Designing an antibody Fv against RNA 2',3'-cyclic phosphodiesterase

A largely helical surface that mixes charged and polar side chains with leucines and alanines poses a double problem: a binder must cover the greasy parts while supplying partners for the polar groups it takes away from water. Here that surface belongs to RNA 2',3'-cyclic phosphodiesterase from Pseudomonadaceae. All structures, and all verdicts on whether binding rises, falls or holds, are computed rather than measured.

Target: MIDNTLRLFFALPCPPEQAAAICAWRDDQAIDGRAVPQDNLHLPLAFLGAQPREHLDALLQMAATVHAEAFSLTLDRLTTIGKGFICLQPASTPPALLQLVEALSERLAALGVVLDCRPFLPHLTLSRQARSRAQQSAPDFTWHVDRFVLYRSVNTADGVRYDELGSWPLLP

Starting Fv: VH: QVQLQQPGAELVKPGASVKLSCKASGYTFTKSTMHWVKQRPGRGLEWIGRILLDLGITKYNEKFKSKATLTVDKPSSTAYMQLSSLTSEDSAVYYCARNNISSAYTMDYWGQGTTVTVSS VL: QAVVTQESALTTSPGETVTLTCRSSTGAGAAPPFANWVQEKPDHLFTGLIGGANNRNPGVPARFSGSLIGNKAALTITGAQTEDEAIYFCALAGLTGIVFGGGTKLTVL

The two are predicted to dock like this:
């Protein structure tokens, strides 16, 4: 096999109970498009793109150096981002989330990883390729964020799969 | 207690190959990276390469790409480095050192080194 | 290929504070700040002290600390002790691998 790259991104995982609750709430709304599978719900922190496999250990070691505080995350706004991405967002972004993203971005830049220069916009994607939405009830999903992860994105015959390659605790 | 066990010495002939072992104990072997380091008197330390033990993903120092091959045997918790086409320049002490993937602890434990002597 | 530069030797006394430095020849933008500090004591006894510039490994005495000062990594020993006499290597880690400095011989008199 000659696949020498991994498609990588850092993210906050959605806890299983919250993921189930989000999916149930989403199914009660008038949201079209392609629904994101429950197991794929997450909040992206940084997209690394295709990285050579041989870079993986250095990225794992870098992530282990991040010192950021745990925080409470509340997803309570339904929004549309770009072309057809229906997302949950926090109305009030925790400062610790911004500090985590900054710490990751600074370290990734120091390693020479090219990053998207657009401002960080916290979001959890519910549906893609959507043309319409109607909100029947207010979203209000809260959990304690105490870790971040590195995912590998793998295209499969059954859709995208995210493999967790590493997980790092946030400071209590 | 974390231990990395290496044989003390290997005497080999020029042109031959040698396979050095590093047997790990006292921690979860597959949640780590193993580094290999060369030390010659007066030459300091040279990083040879590393292997991410769960996935078998390697990275080599370019200087050593044609010299060293890193492998792992997960059931025995043993990492290996094979050195090929040995010359007198390969006479050195060779260390293994671990990284824990889940923490910022790097090269925290080292083996005691294997002294390789290449002699005709 | 980056070159990592360390002081060749430093002398201190018990109770004093001493700082060892480490810098990369490749400079800004490409040089990672991910310094690791390793101690070599007699008979090839290697111990990792500091990872990720400032993370003290478990069991390492609190007198050892790591920091970043400008474009340099630093290892500070606050209240040096006679057993701290050793060679200290900096290892700078990046995507392309690890580069060791030449080592600093610390003498504690």
């Amino acid at each position: 096999m000659i696949d020498n790259t991994l498609r990588l991104f850092f993210a906050l995982p959605c806890p299983p109970e919250q993921a189930a609750a989000i999916c149930a709430w989403r199914d009660d709304q008038a949201i079209d498009g392609r629904a994101v599978p429950q197991d794929n719900l997450h909040l992206p922190l940084a997209f690394l793109g295709a990285q050579p496999r041989e870079h993986l250990d250095a990225l794992l070691q870098m992530a282990a150096t991040v010192h950021a505080e745990a925080f409470s995350l509340t997803l309570d706004r339904l929004t549309t981002i770009g072309k057809g991405f229906i997302c949950l967002q926090p109305a009030s972004t925790p400062p610790a989330l911004l500090q985590l993203v900054e710490a990751l971005s600074e370290r990734l830049a120091a390693l020479g990883v090219v990053l998207d220069c657009r401002p960080f916009l916290p979001h959890l994607t519910l549906s893609r390729q959507a043309r319409s939405r109607a909100q029947q009830s207010a979203p209000d999903f809260t959990w304690h964020v105490d870790r971040f992860v590195l995912y590998r994105s793998v295209n499969t015959a059954d859709g995208v799969r995210y493999d967790e390659l590493g997980s790092w605790p946030l400071l209590p | 207690q974390v231990q990395l066990q290496q044989p003390g010495a290997e005497l080999v002939k020029p042109g031959a190959s040698v396979k050095l072992s590093c047997k790990a104990s006292g921690y979860t072997f597959t949640k780590s990276t193993m580094h290999w380091v060369k030390q010659r008197p007066g030459r300091g330390l040279e990083w040879i390469g590393r292997i991410l033990l769960d996935l078998g993903i390697t990275k080599y120092n370019e200087k050593f790409k044609s010299k060293a091959t890193l492998t792992v045997d997960k059931p025995s918790s043993t990492a290996y480095m094979q050195l090929s086409s040995l010359t007198s320049e390969d006479s050195a002490v060779y260390y293994c050192a671990r990284n824990n993937i889940s923490s910022a602890y790097t090269m925290d434990y080292w083996g005691q080194g294997t002294t390789v002597t290449v002699s005709s | 290929q980056a070159v990592v530069t360390q002081e060749s030797a430093l002398t201190t006394s018990p109770g004093e504070t001493v700082t060892l430095t480490c810098r990369s020849s490749t400079g800004a933008g490409a040089a990672p700040p991910f310094a690791n500090w390793v101690q070599e004591k007699p008979d090839h006894l290697f111990t990792g002290l500091i990872g990720g510039a400032n993370n003290r490994n478990p069991g390492v005495p609190a007198r050892f600390s790591g920091s970043l000062i400008g474009n340099k990594a630093a290892l500070t020993i606050t209240g040096a002790q006679t057993e701290d006499e050793a060679i200290y290597f900096c290892a700078l880690a990046g995507l392309t691998g690890i580069v060791f400095g030449g080592g600093t011989k610390l003498t504690v008199l």

Numbering runs sequentially along each chain, without an antibody scheme. Initially, heavy-chain R50 and K59 form salt bridges with target D57 and E54 respectively, while the third heavy-chain loop lies against target L60, Q61, A64 and T65. Light-chain F34 and L95 cover a patch around target L111.

The first mutant changes heavy-chain S to Y at position 103, light-chain G to M at position 29 and light-chain F to I at position 34. It is predicted to destabilize the complex greatly. The original phenylalanine rests on target M62, R107 and L111, whereas the serine only grazes target A64 and the glycine has no steady partner. The mutant cannot be placed reliably, and no single change can be blamed.

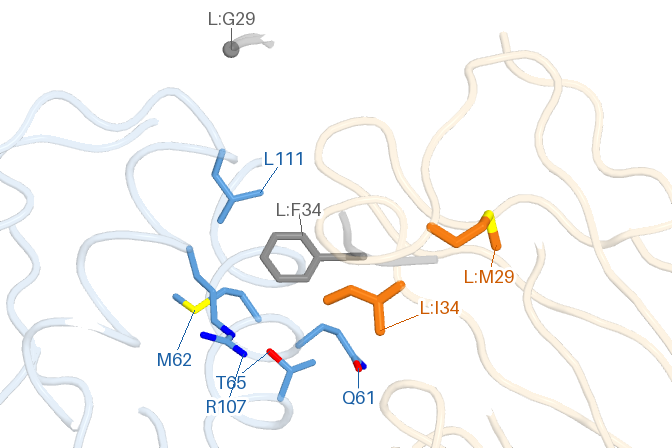
Light-chain F to I at position 34 and G to M at position 29, with old side chains gray, new ones orange, and target residues including M62, R107 and L111 blue. In every panel, a dashed line is a polar contact in that particular model; the description keeps to bonds found in a majority of the models.

Heavy-chain N to G at position 99 underperforms severely in silico. The asparagine only brushes target D57 and Q61, and the mutant has no dependable pose, so contacts do not explain the loss. Glycine may make the loop too flexible.

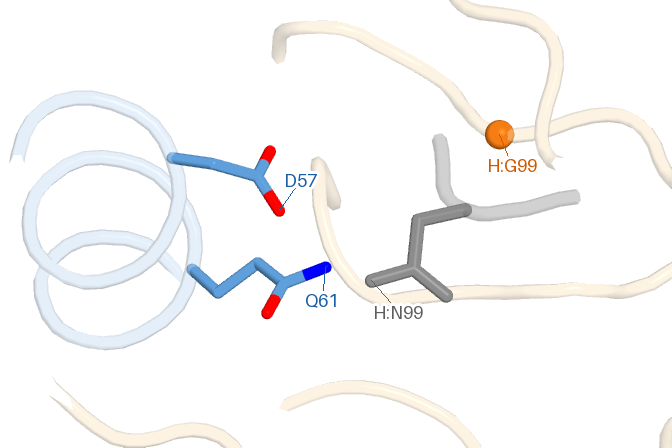
Heavy-chain N to G at position 99, near target D57 and Q61.

Next come heavy-chain T to V at position 33, heavy-chain I to P at position 101 and light-chain F to V at position 34. Together they are predicted to diminish binding sharply, leaving the pose uncertain. Valine lacks threonine's hydroxyl for hydrogen bonding to target D57, proline could disturb the isoleucine's backbone bond to target W168, and the light chain loses its ring against target M62. Any of these might matter.

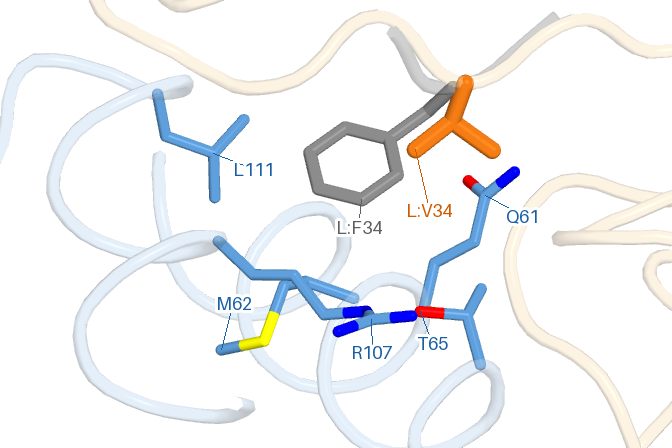
Light-chain F to V at position 34, overlaid on the earlier pose near target M62, R107 and L111.

A mutant with heavy-chain T to N at position 58, heavy-chain A to V at position 104 and light-chain P to D at position 32 greatly underperforms in silico. The alanine sits against target A64 and T65, where valine may be too bulky; the threonine and proline merely skim target E54 and A110. Without a trustworthy pose, crowding remains a guess.

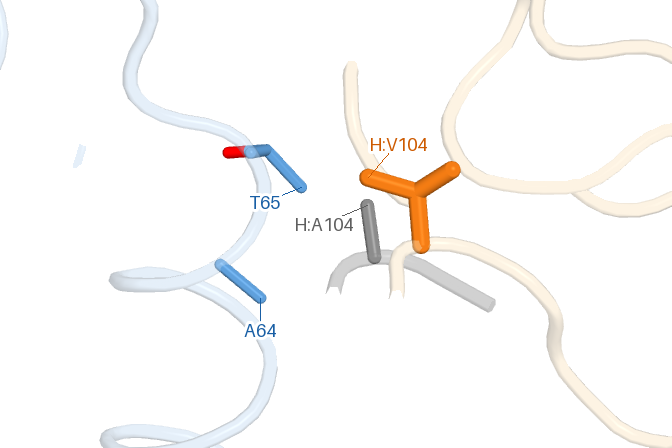
Heavy-chain A to V at position 104, beside target A64 and T65.

Combining heavy-chain N to R at position 99 with light-chain F to W at position 34 and N to S at position 36 is predicted to destabilize the complex severely. Both asparagines lightly touch target Q61. Arginine and tryptophan could overfill this neighborhood, but no convincing model shows where they go.

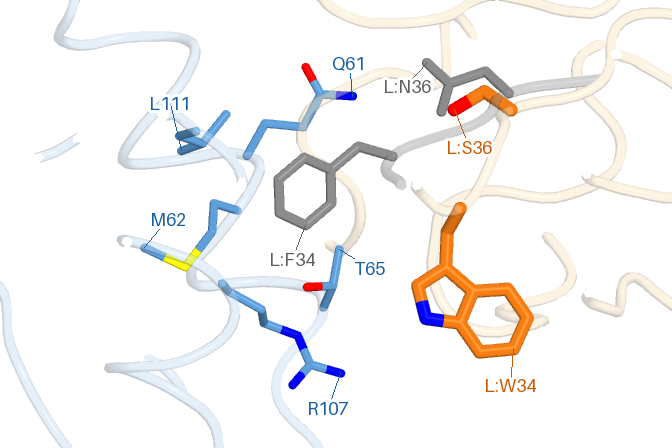
Light-chain F to W at position 34 and N to S at position 36, overlaid on the earlier pose near target Q61 and M62.

With heavy-chain T to G at position 33 alone, binding is predicted to diminish steeply. No reliable pose emerges. Glycine removes the side chain that rests on and hydrogen-bonds to target D57, and may also loosen the backbone.

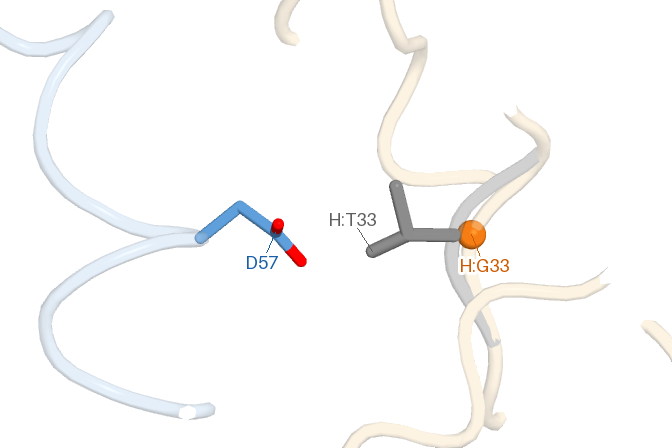
Heavy-chain T to G at position 33, overlaid on the earlier pose beside target D57.

Light-chain N to S at position 54 outperforms the starting design in silico and becomes the best design so far. The asparagine grazes target H67, while serine makes no lasting contact. Elsewhere, heavy-chain N100 gains a backbone hydrogen bond to target Q61, so the benefit may be indirect. Subsequent mutants carry this serine.

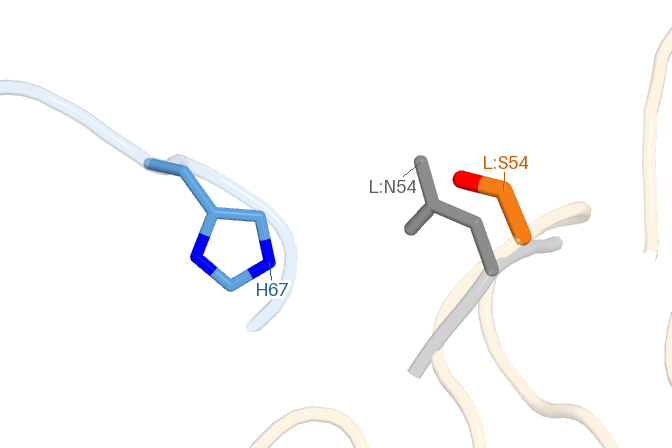
Light-chain N to S at position 54, near target H67.

Light-chain F to L at position 34 leaves predicted binding about level and is not kept. Leucine retains target M62 and L111, and trades target R107 for A58 and Q61, while the heavy-chain N100 bond disappears. An aromatic ring seems dispensable here if another hydrophobic side chain fits.

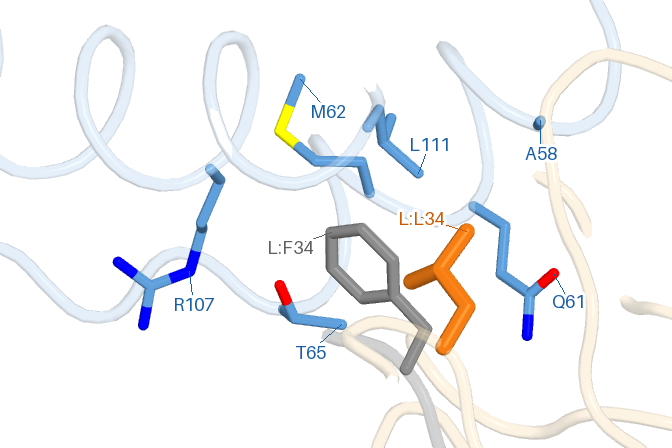
Light-chain F to L at position 34, among target A58, Q61, M62, R107 and L111.

Changing heavy-chain I to D at position 57 is predicted to diminish binding. Isoleucine leans on target R53; aspartate hardly reaches it and forms no salt bridge, despite the complementary charge. Heavy-chain T33 also lets go of target D57. New hydrogen bonds to target Q61 apparently do not compensate.

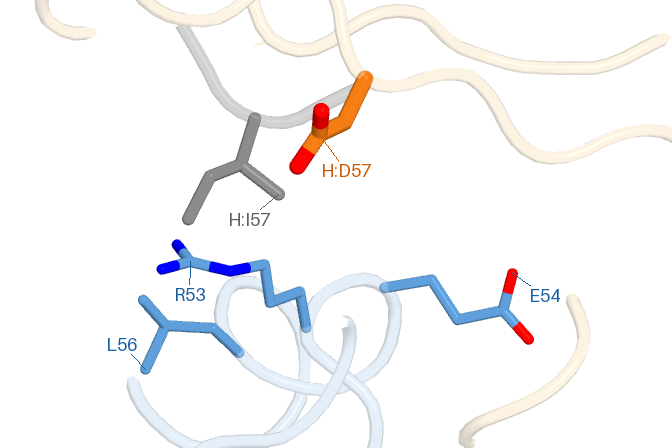
Heavy-chain I to D at position 57, near target R53, E54 and L56.

Light-chain A to Y at position 93 underperforms the best design so far in silico. Where alanine has no steady contact, tyrosine hydrogen-bonds to target D57 and lies against target Q61. However, heavy-chain N100 loses its bond to target Q61 and heavy-chain A104 leaves target T65, suggesting that accommodating the ring costs more than it returns.

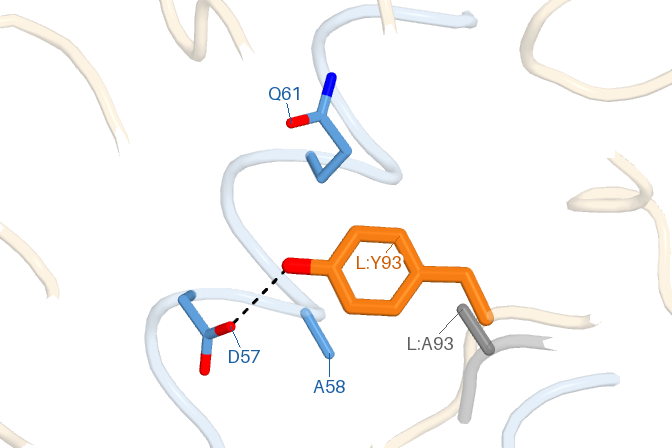
Light-chain A to Y at position 93, near target D57, A58 and Q61.

Heavy-chain A to D at position 104 and T to R at position 106, with light-chain G to R at position 94, are predicted to destabilize the complex drastically. The alanine contacts target T65, the threonine skims target Q61, and the glycine brushes target A58 and L111. Burying charges against these uncharged residues is plausibly costly, though the mutant's placement is unresolved.

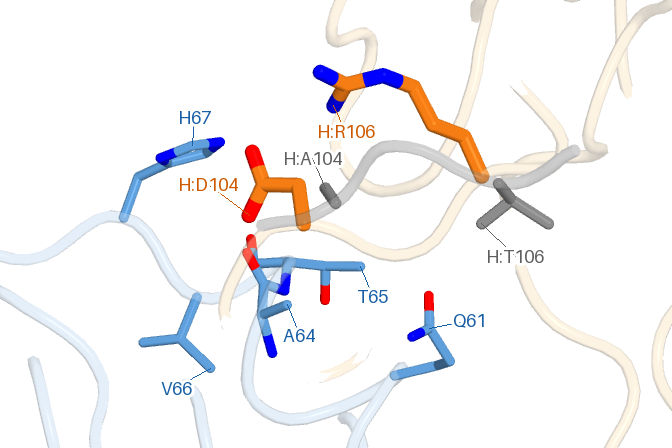
Heavy-chain A to D at position 104 and T to R at position 106, overlaid on the earlier pose near target Q61, A64 and T65.

For heavy-chain N to P at position 100, the prediction is diminished binding. The backbone hydrogen bond to target Q61 gives way to a faint touch, and heavy-chain N99 loses its packing there. Proline lacks an amide hydrogen and restricts the backbone, either of which could explain this.

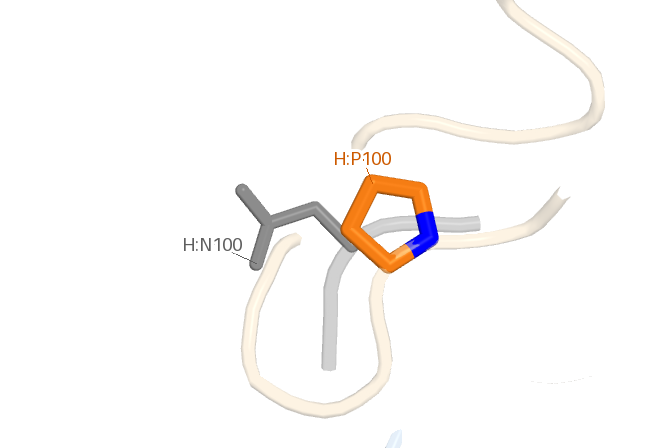
Heavy-chain N to P at position 100, with no target residue close enough to draw.

Another mutant joins heavy-chain T to R at position 33 and I to Y at position 57 with light-chain L to Q at position 95. It underperforms by a wide margin in silico and has no credible pose. Besides altering the partners of target D57 and R53, it puts a polar amide where leucine covers target H55, L59 and L111. These effects cannot be separated.

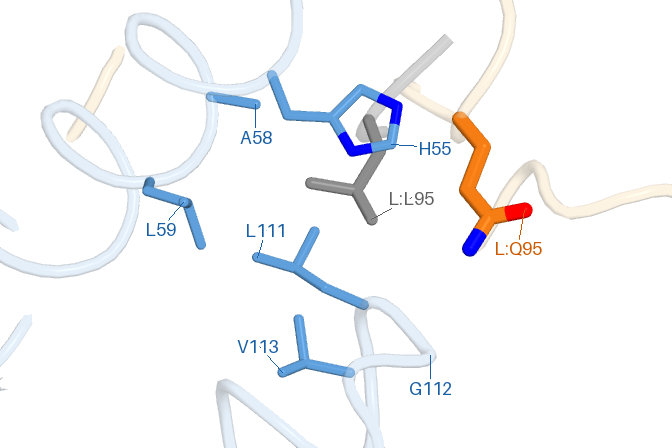
Light-chain L to Q at position 95, overlaid on the earlier pose near target H55, L59 and L111.

Three heavy-chain changes, T to H at position 33, I to W at position 57 and T to Y at position 106, are predicted to diminish binding greatly. Rings replace smaller side chains beside target D57, R53 and Q61. Crowding is plausible, but the new contacts cannot be modelled with confidence.

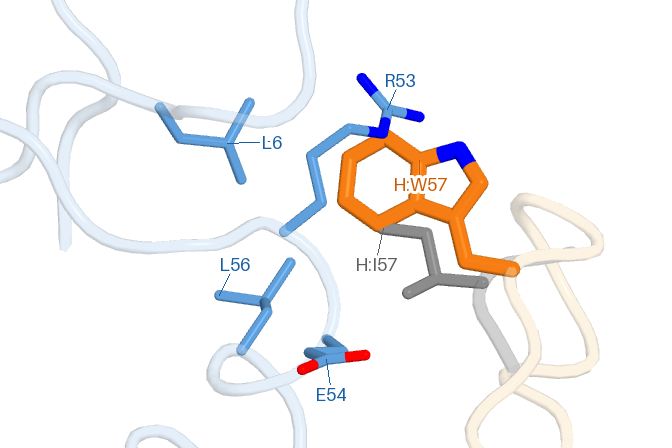
Heavy-chain I to W at position 57, overlaid on the earlier pose near target R53, E54 and L56.

Heavy-chain I to D at position 57 and S to Y at position 102, with light-chain F to L at position 34, are predicted to stabilize the complex, and all are kept. Serine only skims target A64 and W168, whereas tyrosine settles against target L60. Leucine meets target A58, Q61 and M62. Aspartate again scarcely reaches target R53, and heavy-chain T33 again releases target D57, but heavy-chain K59 now forms a salt bridge with that target aspartate, and heavy-chain N99 hydrogen-bonds to target Q61. Since aspartate alone underperforms and leucine alone is neutral, tyrosine is a tempting explanation, but the gain may require the combination.

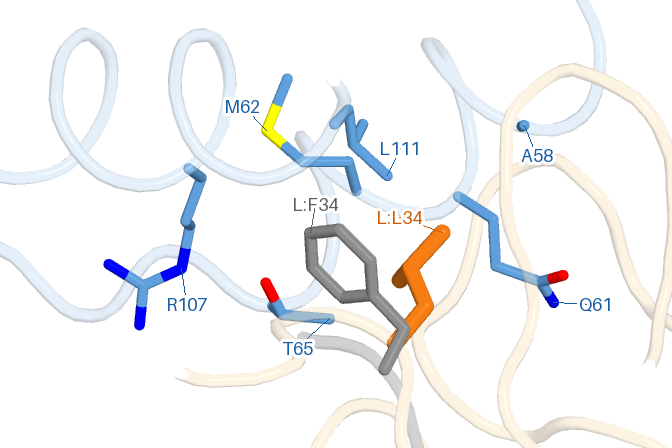
Light-chain F to L at position 34, with target A58, Q61, M62, R107 and L111.

This mutant, retaining light-chain S54, is the best overall and outperforms the start in silico, with a moderately confident predicted interface.

Final Fv: VH: QVQLQQPGAELVKPGASVKLSCKASGYTFTKSTMHWVKQRPGRGLEWIGRILLDLGDTKYNEKFKSKATLTVDKPSSTAYMQLSSLTSEDSAVYYCARNNIYSAYTMDYWGQGTTVTVSS VL: QAVVTQESALTTSPGETVTLTCRSSTGAGAAPPLANWVQEKPDHLFTGLIGGASNRNPGVPARFSGSLIGNKAALTITGAQTEDEAIYFCALAGLTGIVFGGGTKLTVL

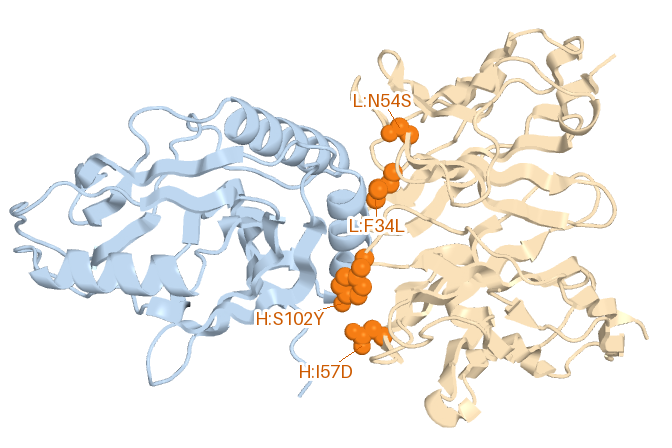
The final complex, with the target pale blue, the binder pale orange and side chains that differ from the start as orange spheres.

The predictions favor positive side chains at heavy-chain positions 50 and 59, facing target D57 and the backbone of target E54. They favor surrounding target Q61 with hydrogen bonds from heavy-chain N99 and the neighboring loop backbone. Hydrophobic cover comes from heavy-chain I101 and Y102 on target L60, leucine or phenylalanine at light-chain position 34 on target M62, and light-chain P33 and L95 on target L111. At the edge, light-chain N55 bonds to target H67, with serine preferred beside it at position 54.

They disfavor glycine at heavy-chain positions 33 and 99, proline at heavy-chain position 100, aspartate on its own at heavy-chain position 57, and tyrosine at light-chain position 93. Keeping heavy-chain positions 104 and 106 small and uncharged also looks prudent, although that evidence comes only from combined changes.